Student: Which surface does this minibinder cover? The target is a Rieske domain-containing protein from Halobacteria.

Target sequence: MSTENRSNTGEAKHILCDDHDLWADEIRFFDVGGDKIMVWRDKEADLHAYTAMCPHQNRDLEETGERESFCGVHDDDKVMTCAAHSWEFDLETGEGLNPSGPELEEYEIGIEDEQIYVVMEDDGE

Starting binder: SRRALLRRTAIKYLKPESTDYEEQLKIVIDKLKEEIGEEGFDEEIEEELEELVKEMVERYKERLAN

The two are predicted to dock like this:
């Protein structure tokens, strides 16, 4: 039986790694309770967390993802392209760029006690 | 805190594709001095930063070797 005192949302912080184990402009992938998460630390050292699974046919971006720059922008590497079918996403927002509409599910991410955490549904319910 | 400042500076300025530890450490030192001033940078801070950067670079290499 589930505990009587779980949060209203059933969400909890999940520790991913130490704060210094993800550098600026680096992407890492984590398995959190059976869900695969893609975490990007941008060039300003700010954190962004998304599903690692492209919404088209659930392809794994760790295998199919390629970093690219916006057209006309020099070397910003802020576009994630799924090479399976060339769907493109904005890494700053998770929004679909081509095609527009589909997007990467985004998760709350932060730092506590020198550790990076993501907020996700607790699998205890 | 001082530890948080050192860590954030290293996180921001270490480059994932570089293998030259001494070059990377110099960059981080230069950036830290910009933030706290030359007078704020002493031997104790330098030693702590060197230890941190060495650990970070070694962990990164281990992740690549998998």
């Amino acid at each position: 039986m589930s505990t009587e005192n779980r949060s209203n949302t059933g969400e909890a912080k999940h520790i991913l790694c130490d704060d210094h184990d993800l550098w600026a402009d680096e992407i890492r992938f984590f398995d959190v309770g059976g869900d695969k998460i893609m975490v990007w630390r941008d060039k300003e050292a700010d954190l962004h967390a998304y599903t690692a699974m492209c919404p088209h046919q659930n392809r794994d971006l760790e295998e199919t993802g390629e970093r690219e720059s916006f057209c006309g922008v020099h070397d910003d590497d802020k576009v994630m392209t799924c090479a399976a079918h060339s769907w493109e996403f904005d890494l700053e927002t998770g929004e679909g760029l081509n095609p527009s509409g589909p997007e990467l599910e985004e998760y709350e991410i932060g730092i506590e006690d020198e550790q990076i955490y993501v907020v996700m549904e607790d699998d205890g319910e | 805190s001082r530890r948080a400042l050192l860590r954030r500076t290293a996180i921001k300025y270490l480059k994932p594709e570089s293998t030259d530890y001494e070059e990377q450490l110099k960059i981080v030192i230069d950036k830290l001095k910009e933030e706290i001033g030359e007078e704020g940078f002493d031997e104790e801070i330098e030693e702590e930063l060197e230890e941190l950067v060495k650990e970070m670079v070694e962990r990164y290499k281990e992740r690549l070797a998998n």

Tutor: It covers the target's His20 and Trp23 and the acidic residues around them, including Asp18, Asp19, Asp21, Glu44, Asp46 and Glu114. The binder meets them with helix 1, the following loop and helix 3. All structures and outcomes here are computed predictions, not measurements.

Student: What does R7T/L14M/Y60Q do to the starting design?

Tutor: It is predicted to boost binding, and becomes the best design so far. Binder Thr7 gives up arginine's salt bridges to target Asp19 and Glu114 but still rests against Asp19 and His20. Met14 and Gln60 touch target Trp23, as their predecessors did, and binder Leu52 now reaches His20. Closer fit may outweigh the lost charge pairs, though no single mutation can be credited.

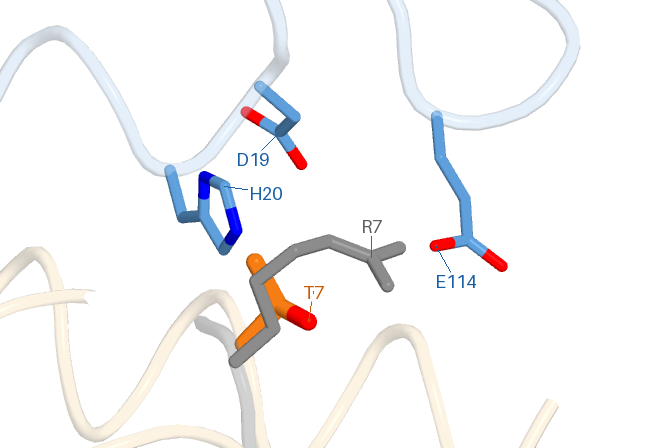
R7T beside target Asp19, His20 and Glu114, with the old side chain gray, the new one orange and target residues blue. Each close-up shows one of several predicted models, with close polar atoms joined by dashes; only those that persist from model to model count as bonds in the text.

Student: Building on that, what about R8Y/I11L/K15M?

Tutor: Affinity is expected to fall. Tyr8 loses arginine's salt bridge to target Asp46 and its hydrogen bond to the Glu44 backbone, while Leu11 loses touch with His20. Either could matter. Position 15 only grazes Trp23, before and after.

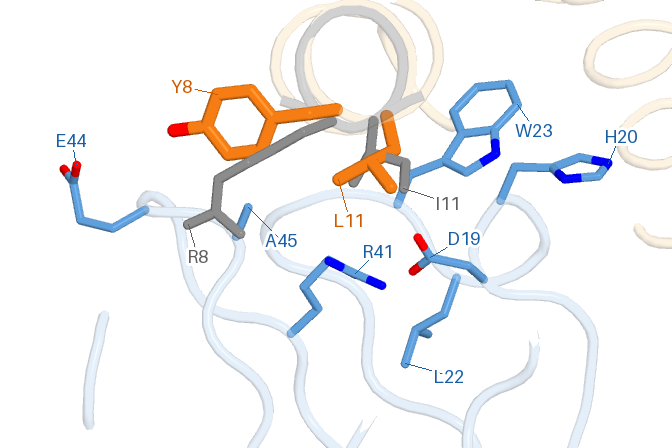
I11L and R8Y near target His20, Trp23, Arg41, Glu44 and Ala45.

Student: And L52H/E55Y/R63H?

Tutor: That is predicted to be neutral, so it is not kept. Binder His52 lets go of target His20 while Tyr55 takes it up, and His63 lies against target Arg28 without arginine's like charge. Binder Arg3 loses its salt bridge to Glu114, so gains and losses may cancel.

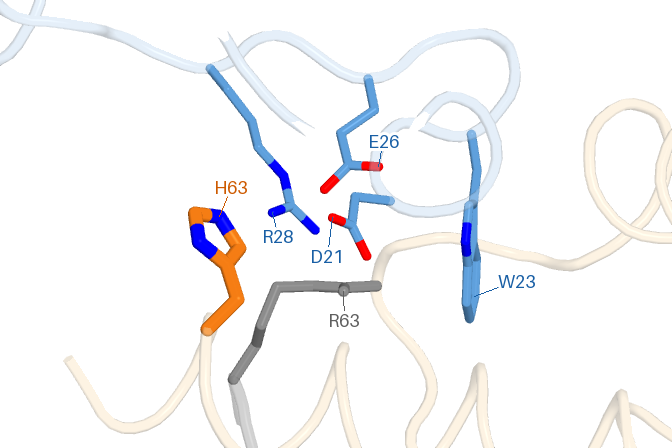
R63H with target Asp21, Trp23, Glu26 and Arg28.

Student: How does R3Y/M56S/R63F fare?

Tutor: It is predicted to be strongly deleterious, and the binder cannot be placed reliably. Tyrosine cannot replace Arg3's charge pairing with target Glu114, and serine is probably too small to span His20 and Trp23 as Met56 does. What Phe63 adds is unclear.

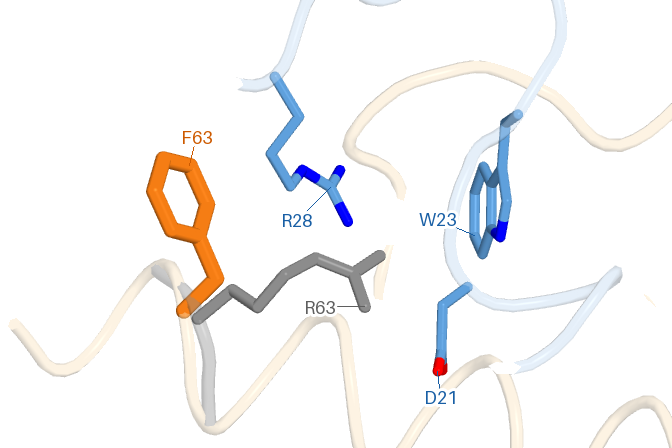
R63F near target Asp21, Trp23 and Arg28, with the variant laid onto the earlier design's pose.

Student: What happens with K15N/E55I/R59K?

Tutor: This variant is expected to enhance affinity and becomes the best design so far. Binder Glu55 sat near target Asp18, an acid beside an acid; Ile55 removes that pairing and leans on His20. Lys59 keeps the salt bridges to Asp18 and Asp21 and adds packing and a hydrogen bond with His20. Asn15 just brushes Trp23. Less repulsion and better coverage of His20 plausibly explain the gain.

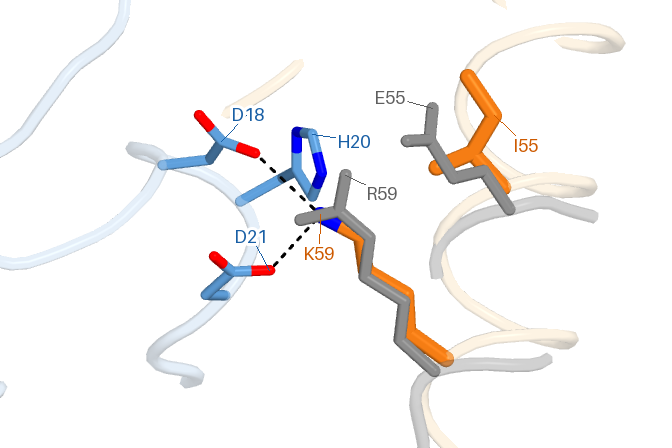
R59K and E55I with target Asp18, His20 and Asp21.

Student: With those carried forward, what does T7I/M14Y/L52E do?

Tutor: Predicted binding diminishes sharply. Ile7 extends to target Glu114, Tyr14 stays on Trp23, and Glu52 trades packing on His20 for a hydrogen bond. Meanwhile binder Ile11 loses His20, Ala45 and its backbone hydrogen bond to target Ala24, suggesting that helix 1 is displaced.

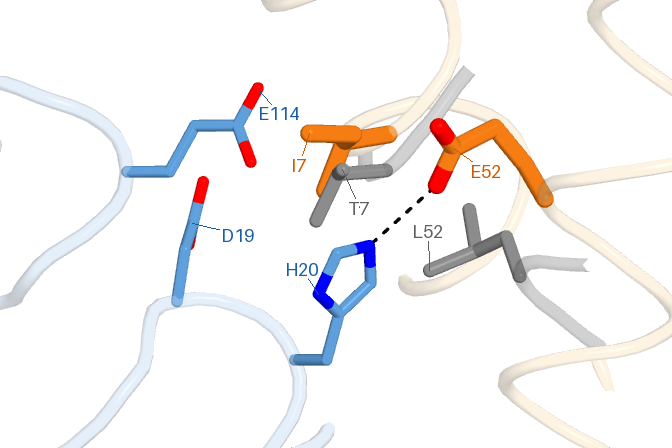
T7I and L52E with target Asp19, His20 and Glu114.

Student: And T7Y/M14W/M56L?

Tutor: A large drop in affinity is expected. Tyr7 reaches target Glu114 and Trp14 meets Trp23, but Leu56 no longer spans across to His20. Binder Ile11 again loses His20 and the Ala24 bond, perhaps because the bulky rings pry the partners apart.

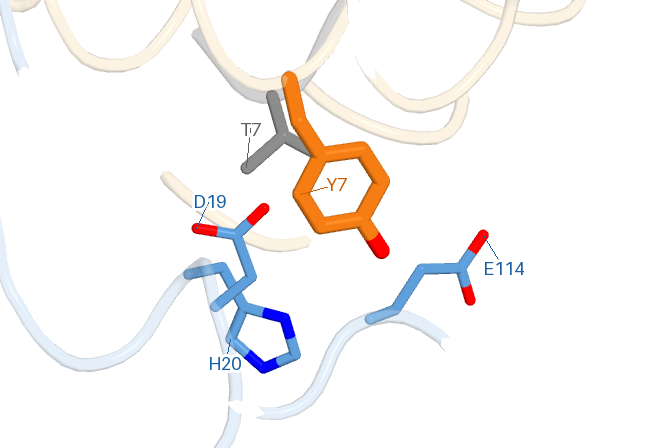
T7Y beside target Asp19, His20 and Glu114.

Student: What about R8Y/I11A/I55Y?

Tutor: It is predicted to diminish binding greatly, with no dependable bound arrangement. Alanine probably cannot fill Ile11's place among target His20, Trp23, Arg41 and Ala45, and Tyr8 has no charge for Asp46. Tyr55 appeared earlier in a neutral variant, making it a weaker suspect.

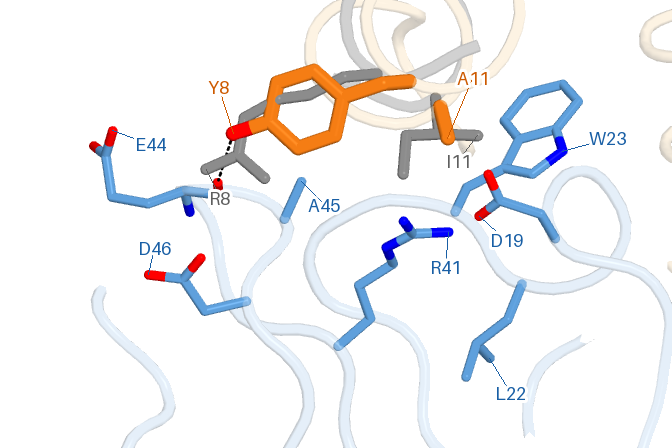
I11A and R8Y near target Trp23, Arg41, Glu44, Ala45 and Asp46.

Student: How does T7N/L52S/M56V compare?

Tutor: The prediction is strongly deleterious. Asn7 hydrogen-bonds to target Asp19, His20 and Glu114, but Ser52 hardly reaches His20, Val56 loses Trp23, and binder Met14 leaves Trp23 too. The new polar bonds apparently cannot repay the lost nonpolar contact.

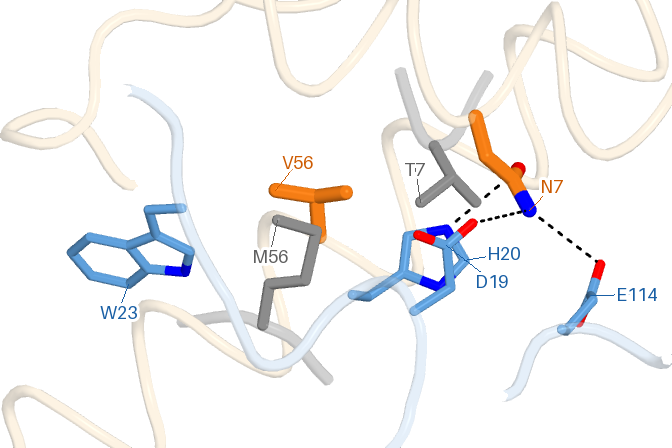
T7N and M56V with target Asp19, His20, Trp23 and Glu114.

Student: What comes of I55L/Q60L/R63K?

Tutor: Expected affinity is essentially unchanged, and the best design so far stays. Leu55 covers target His20 as isoleucine does. Leu60 only skims Trp23, while Lys63 gains a salt bridge to Glu26 but remains near the positive Arg28.

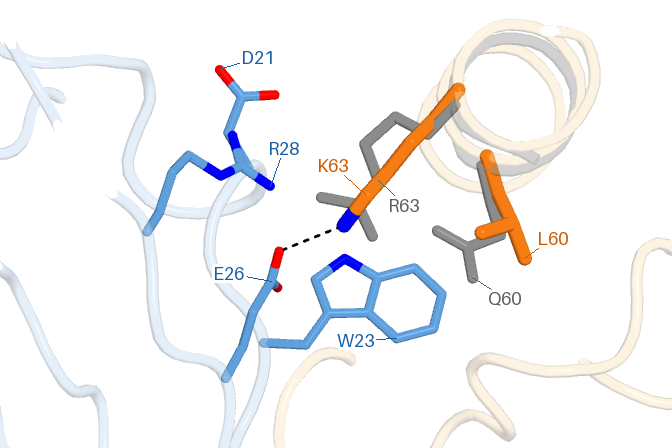
R63K and Q60L with target Asp21, Trp23, Glu26 and Arg28.

Student: And T7S/M14R/Q60L?

Tutor: That is expected to reduce affinity substantially. Ser7 replaces packing against target Asp19 and His20 with hydrogen bonds, Arg14 bonds to the backbone of His20 and Leu22, and Leu60 touches Trp23. Binder Ile11 loses both His20 and Trp23, so polar contacts may again come at the expense of fit.

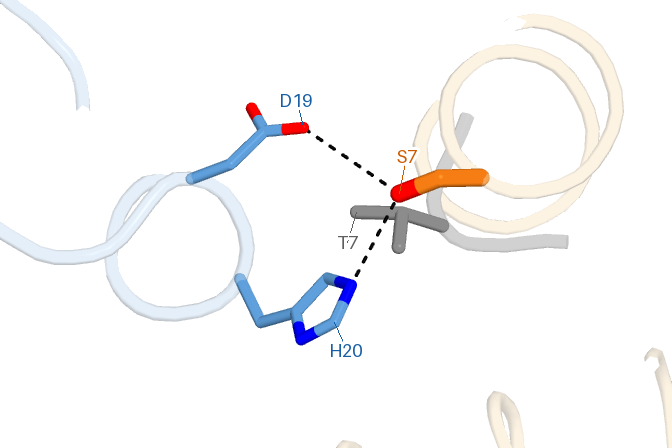
T7S beside target Asp19 and His20.

Student: What does L6I/T7R/E47K do?

Tutor: Binding is predicted to diminish markedly. Binder positions 6 and 47 make no lasting target contact, before or after. Arg7 regains its salt bridge to Glu114 and hydrogen-bonds to His20, but binder Arg8, Ile11 and Lys12 all lose target Ala45. The long arginine may shift helix 1, though indirect effects of the other mutations remain possible.

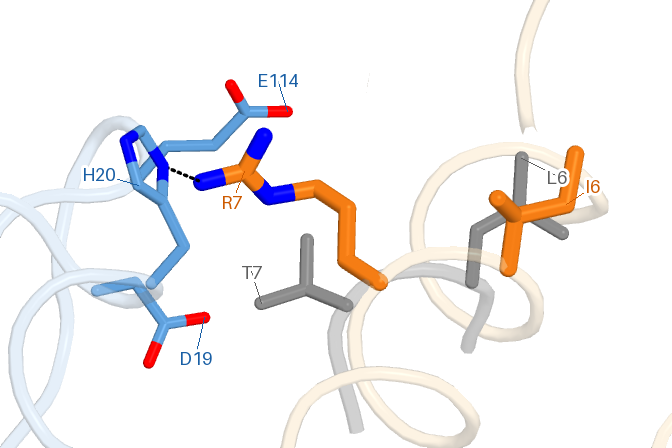
T7R and L6I with target Asp19, His20 and Glu114.

Student: What about K59T/Q60Y/R63T?

Tutor: It is predicted to be highly deleterious. Short, uncharged Thr59 loses lysine's links to target Asp18, Asp21 and His20, the likeliest cause. Tyr60 keeps contact with Trp23, and Thr63 leaves Arg28.

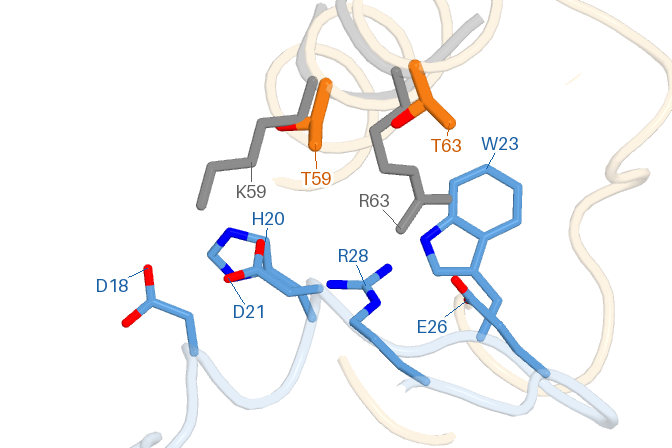
K59T and R63T with target Asp18, His20, Asp21, Trp23 and Arg28.

Student: And R8L/I11Q/K12T?

Tutor: Expected affinity falls steeply, and the binder's placement becomes uncertain. The variant removes the positive charges facing target Asp46 and Glu44 and puts a polar group in Ile11's position beside Trp23. Any of these could unseat helix 1.

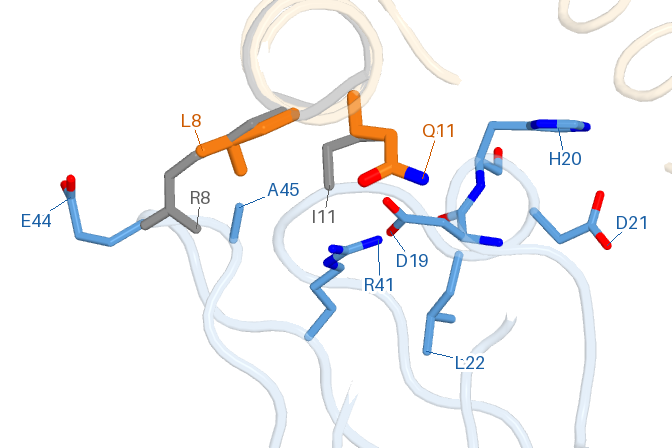
I11Q and R8L near target His20, Arg41, Glu44 and Ala45, with the variant laid onto the earlier design's pose.

Student: How does K12R/M14F/R63E fare?

Tutor: A large loss of binding is predicted. Arg12 preserves the salt bridge to target Glu44, Phe14 stays against Trp23, and Glu63 leaves Arg28. These contacts explain little, but binder Ile11 loses His20 and the Ala24 bond, as in the other variants with an aromatic residue at 14.

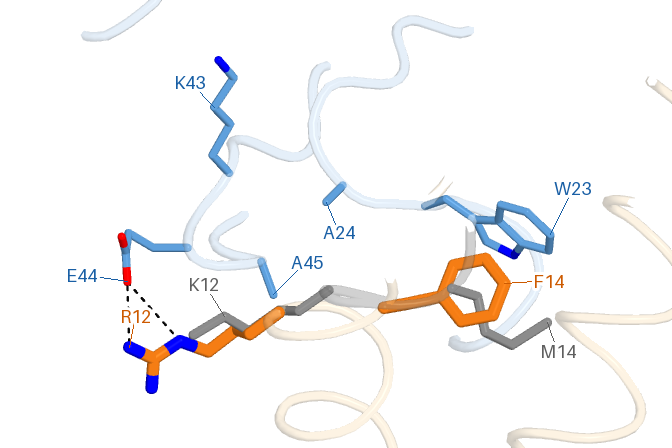
K12R and M14F with target Trp23, Ala24, Lys43, Glu44 and Ala45.

Student: What happens with R8K/K59F/R63N?

Tutor: It is expected to reduce affinity greatly. Lys8 retains the salt bridge to target Asp46 but not the bond to the Glu44 backbone. Phe59 forfeits the Asp18 and Asp21 salt bridges and the hold on His20, probably the heavier cost. Asn63 makes no stable contact.

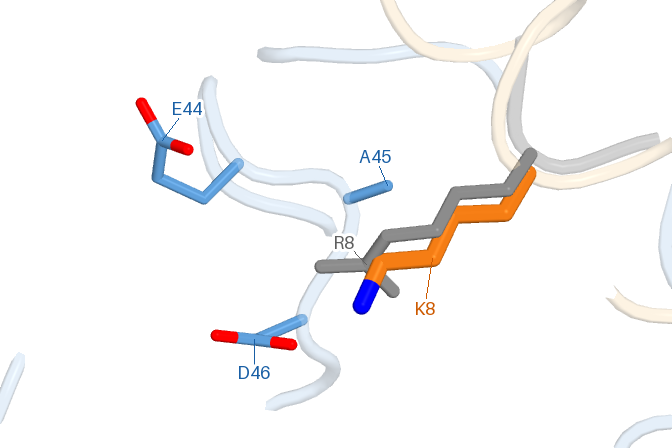
R8K with target Glu44, Ala45 and Asp46.

Student: And M56L/K59R/Q60L?

Tutor: Though chemically mild, it is predicted to be severely deleterious. Leu56 and Leu60 touch target Trp23, but position 56 loses His20. Arg59 pairs with Asp21 while missing Asp18 and the His20 hydrogen bond, and binder Ile11 loses its Ala24 bond. Branched leucine may fit less well than flexible methionine, but that mutation is not isolated.

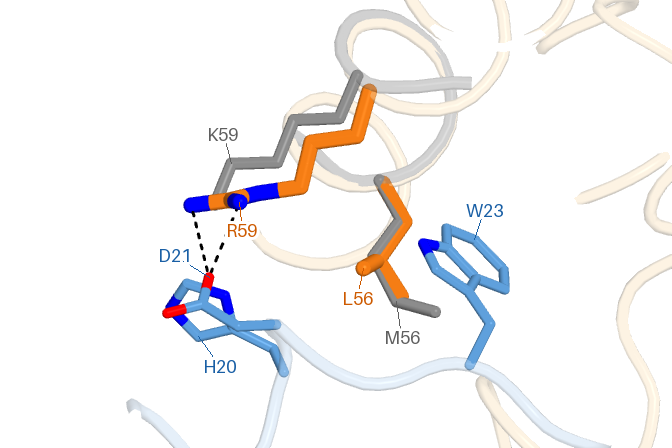
K59R and M56L with target His20, Asp21 and Trp23, with the old binder laid onto the new pose.

Student: What does R3K/I55T/R63Y do?

Tutor: The predicted effect is neutral, and it is not kept. Lys3 maintains the salt bridge to target Glu114, Thr55 has only slight contact with His20, and Tyr63 leaves Arg28. These positions seem fairly tolerant.

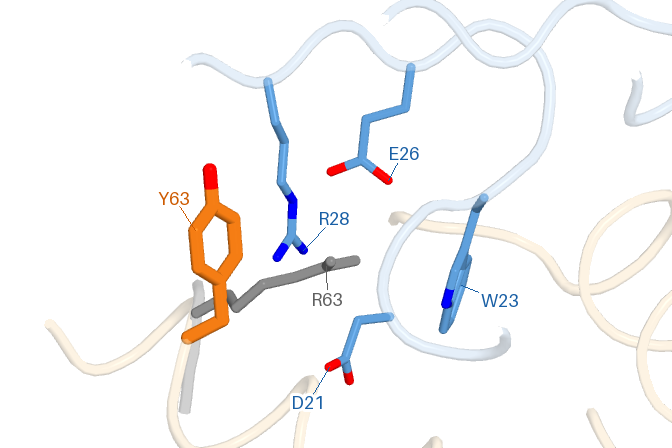
R63Y with target Asp21, Trp23, Glu26 and Arg28.

Student: Which design is best overall?

Tutor: The one combining R7T/L14M/Y60Q with K15N/E55I/R59K. It has a confidently modelled interface and is predicted to bind far better than the start.

Final binder: SRRALLTRTAIKYMNPESTDYEEQLKIVIDKLKEEIGEEGFDEEIEEELEELVKIMVEKQKERLAN

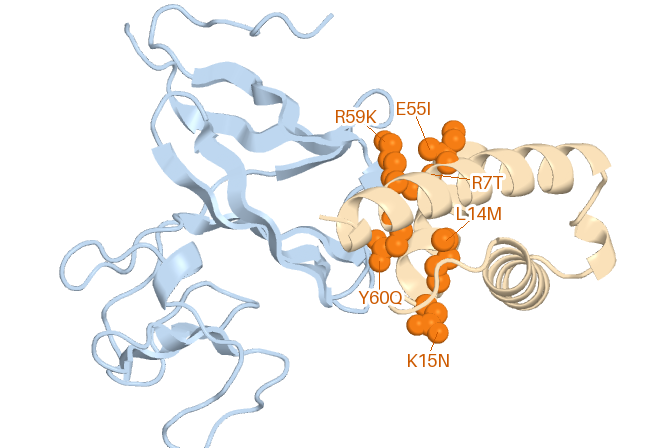
The final complex, with the target pale blue, the binder pale orange and side chains that differ from the start as orange spheres.

Student: So what does this target want from a binder?

Tutor: The predictions favor close, mostly nonpolar coverage of target His20 and Trp23. Binder Ile11 and Met56 touch both, and Ile11's backbone bonds to Ala24. Compact Thr7, Leu52 and an uncharged residue such as Ile55 surround His20, while Met14 lies against Trp23.

Around that core, they favor positive side chains facing the target's acids: Arg8 for Asp46, Lys12 for Glu44, Lys59 for Asp18 and Asp21, and arginine or lysine at 3 for Glu114. Binder positions 55, 60 and 63 allow some variety.

They disfavor bulky side chains at 7, aromatics at 14, smaller or branched replacements for Met56, shrinking Ile11, removing the charge at 8 or 59, and trading packing for hydrogen bonds. Since the mutations always come in groups, each preference is an inference.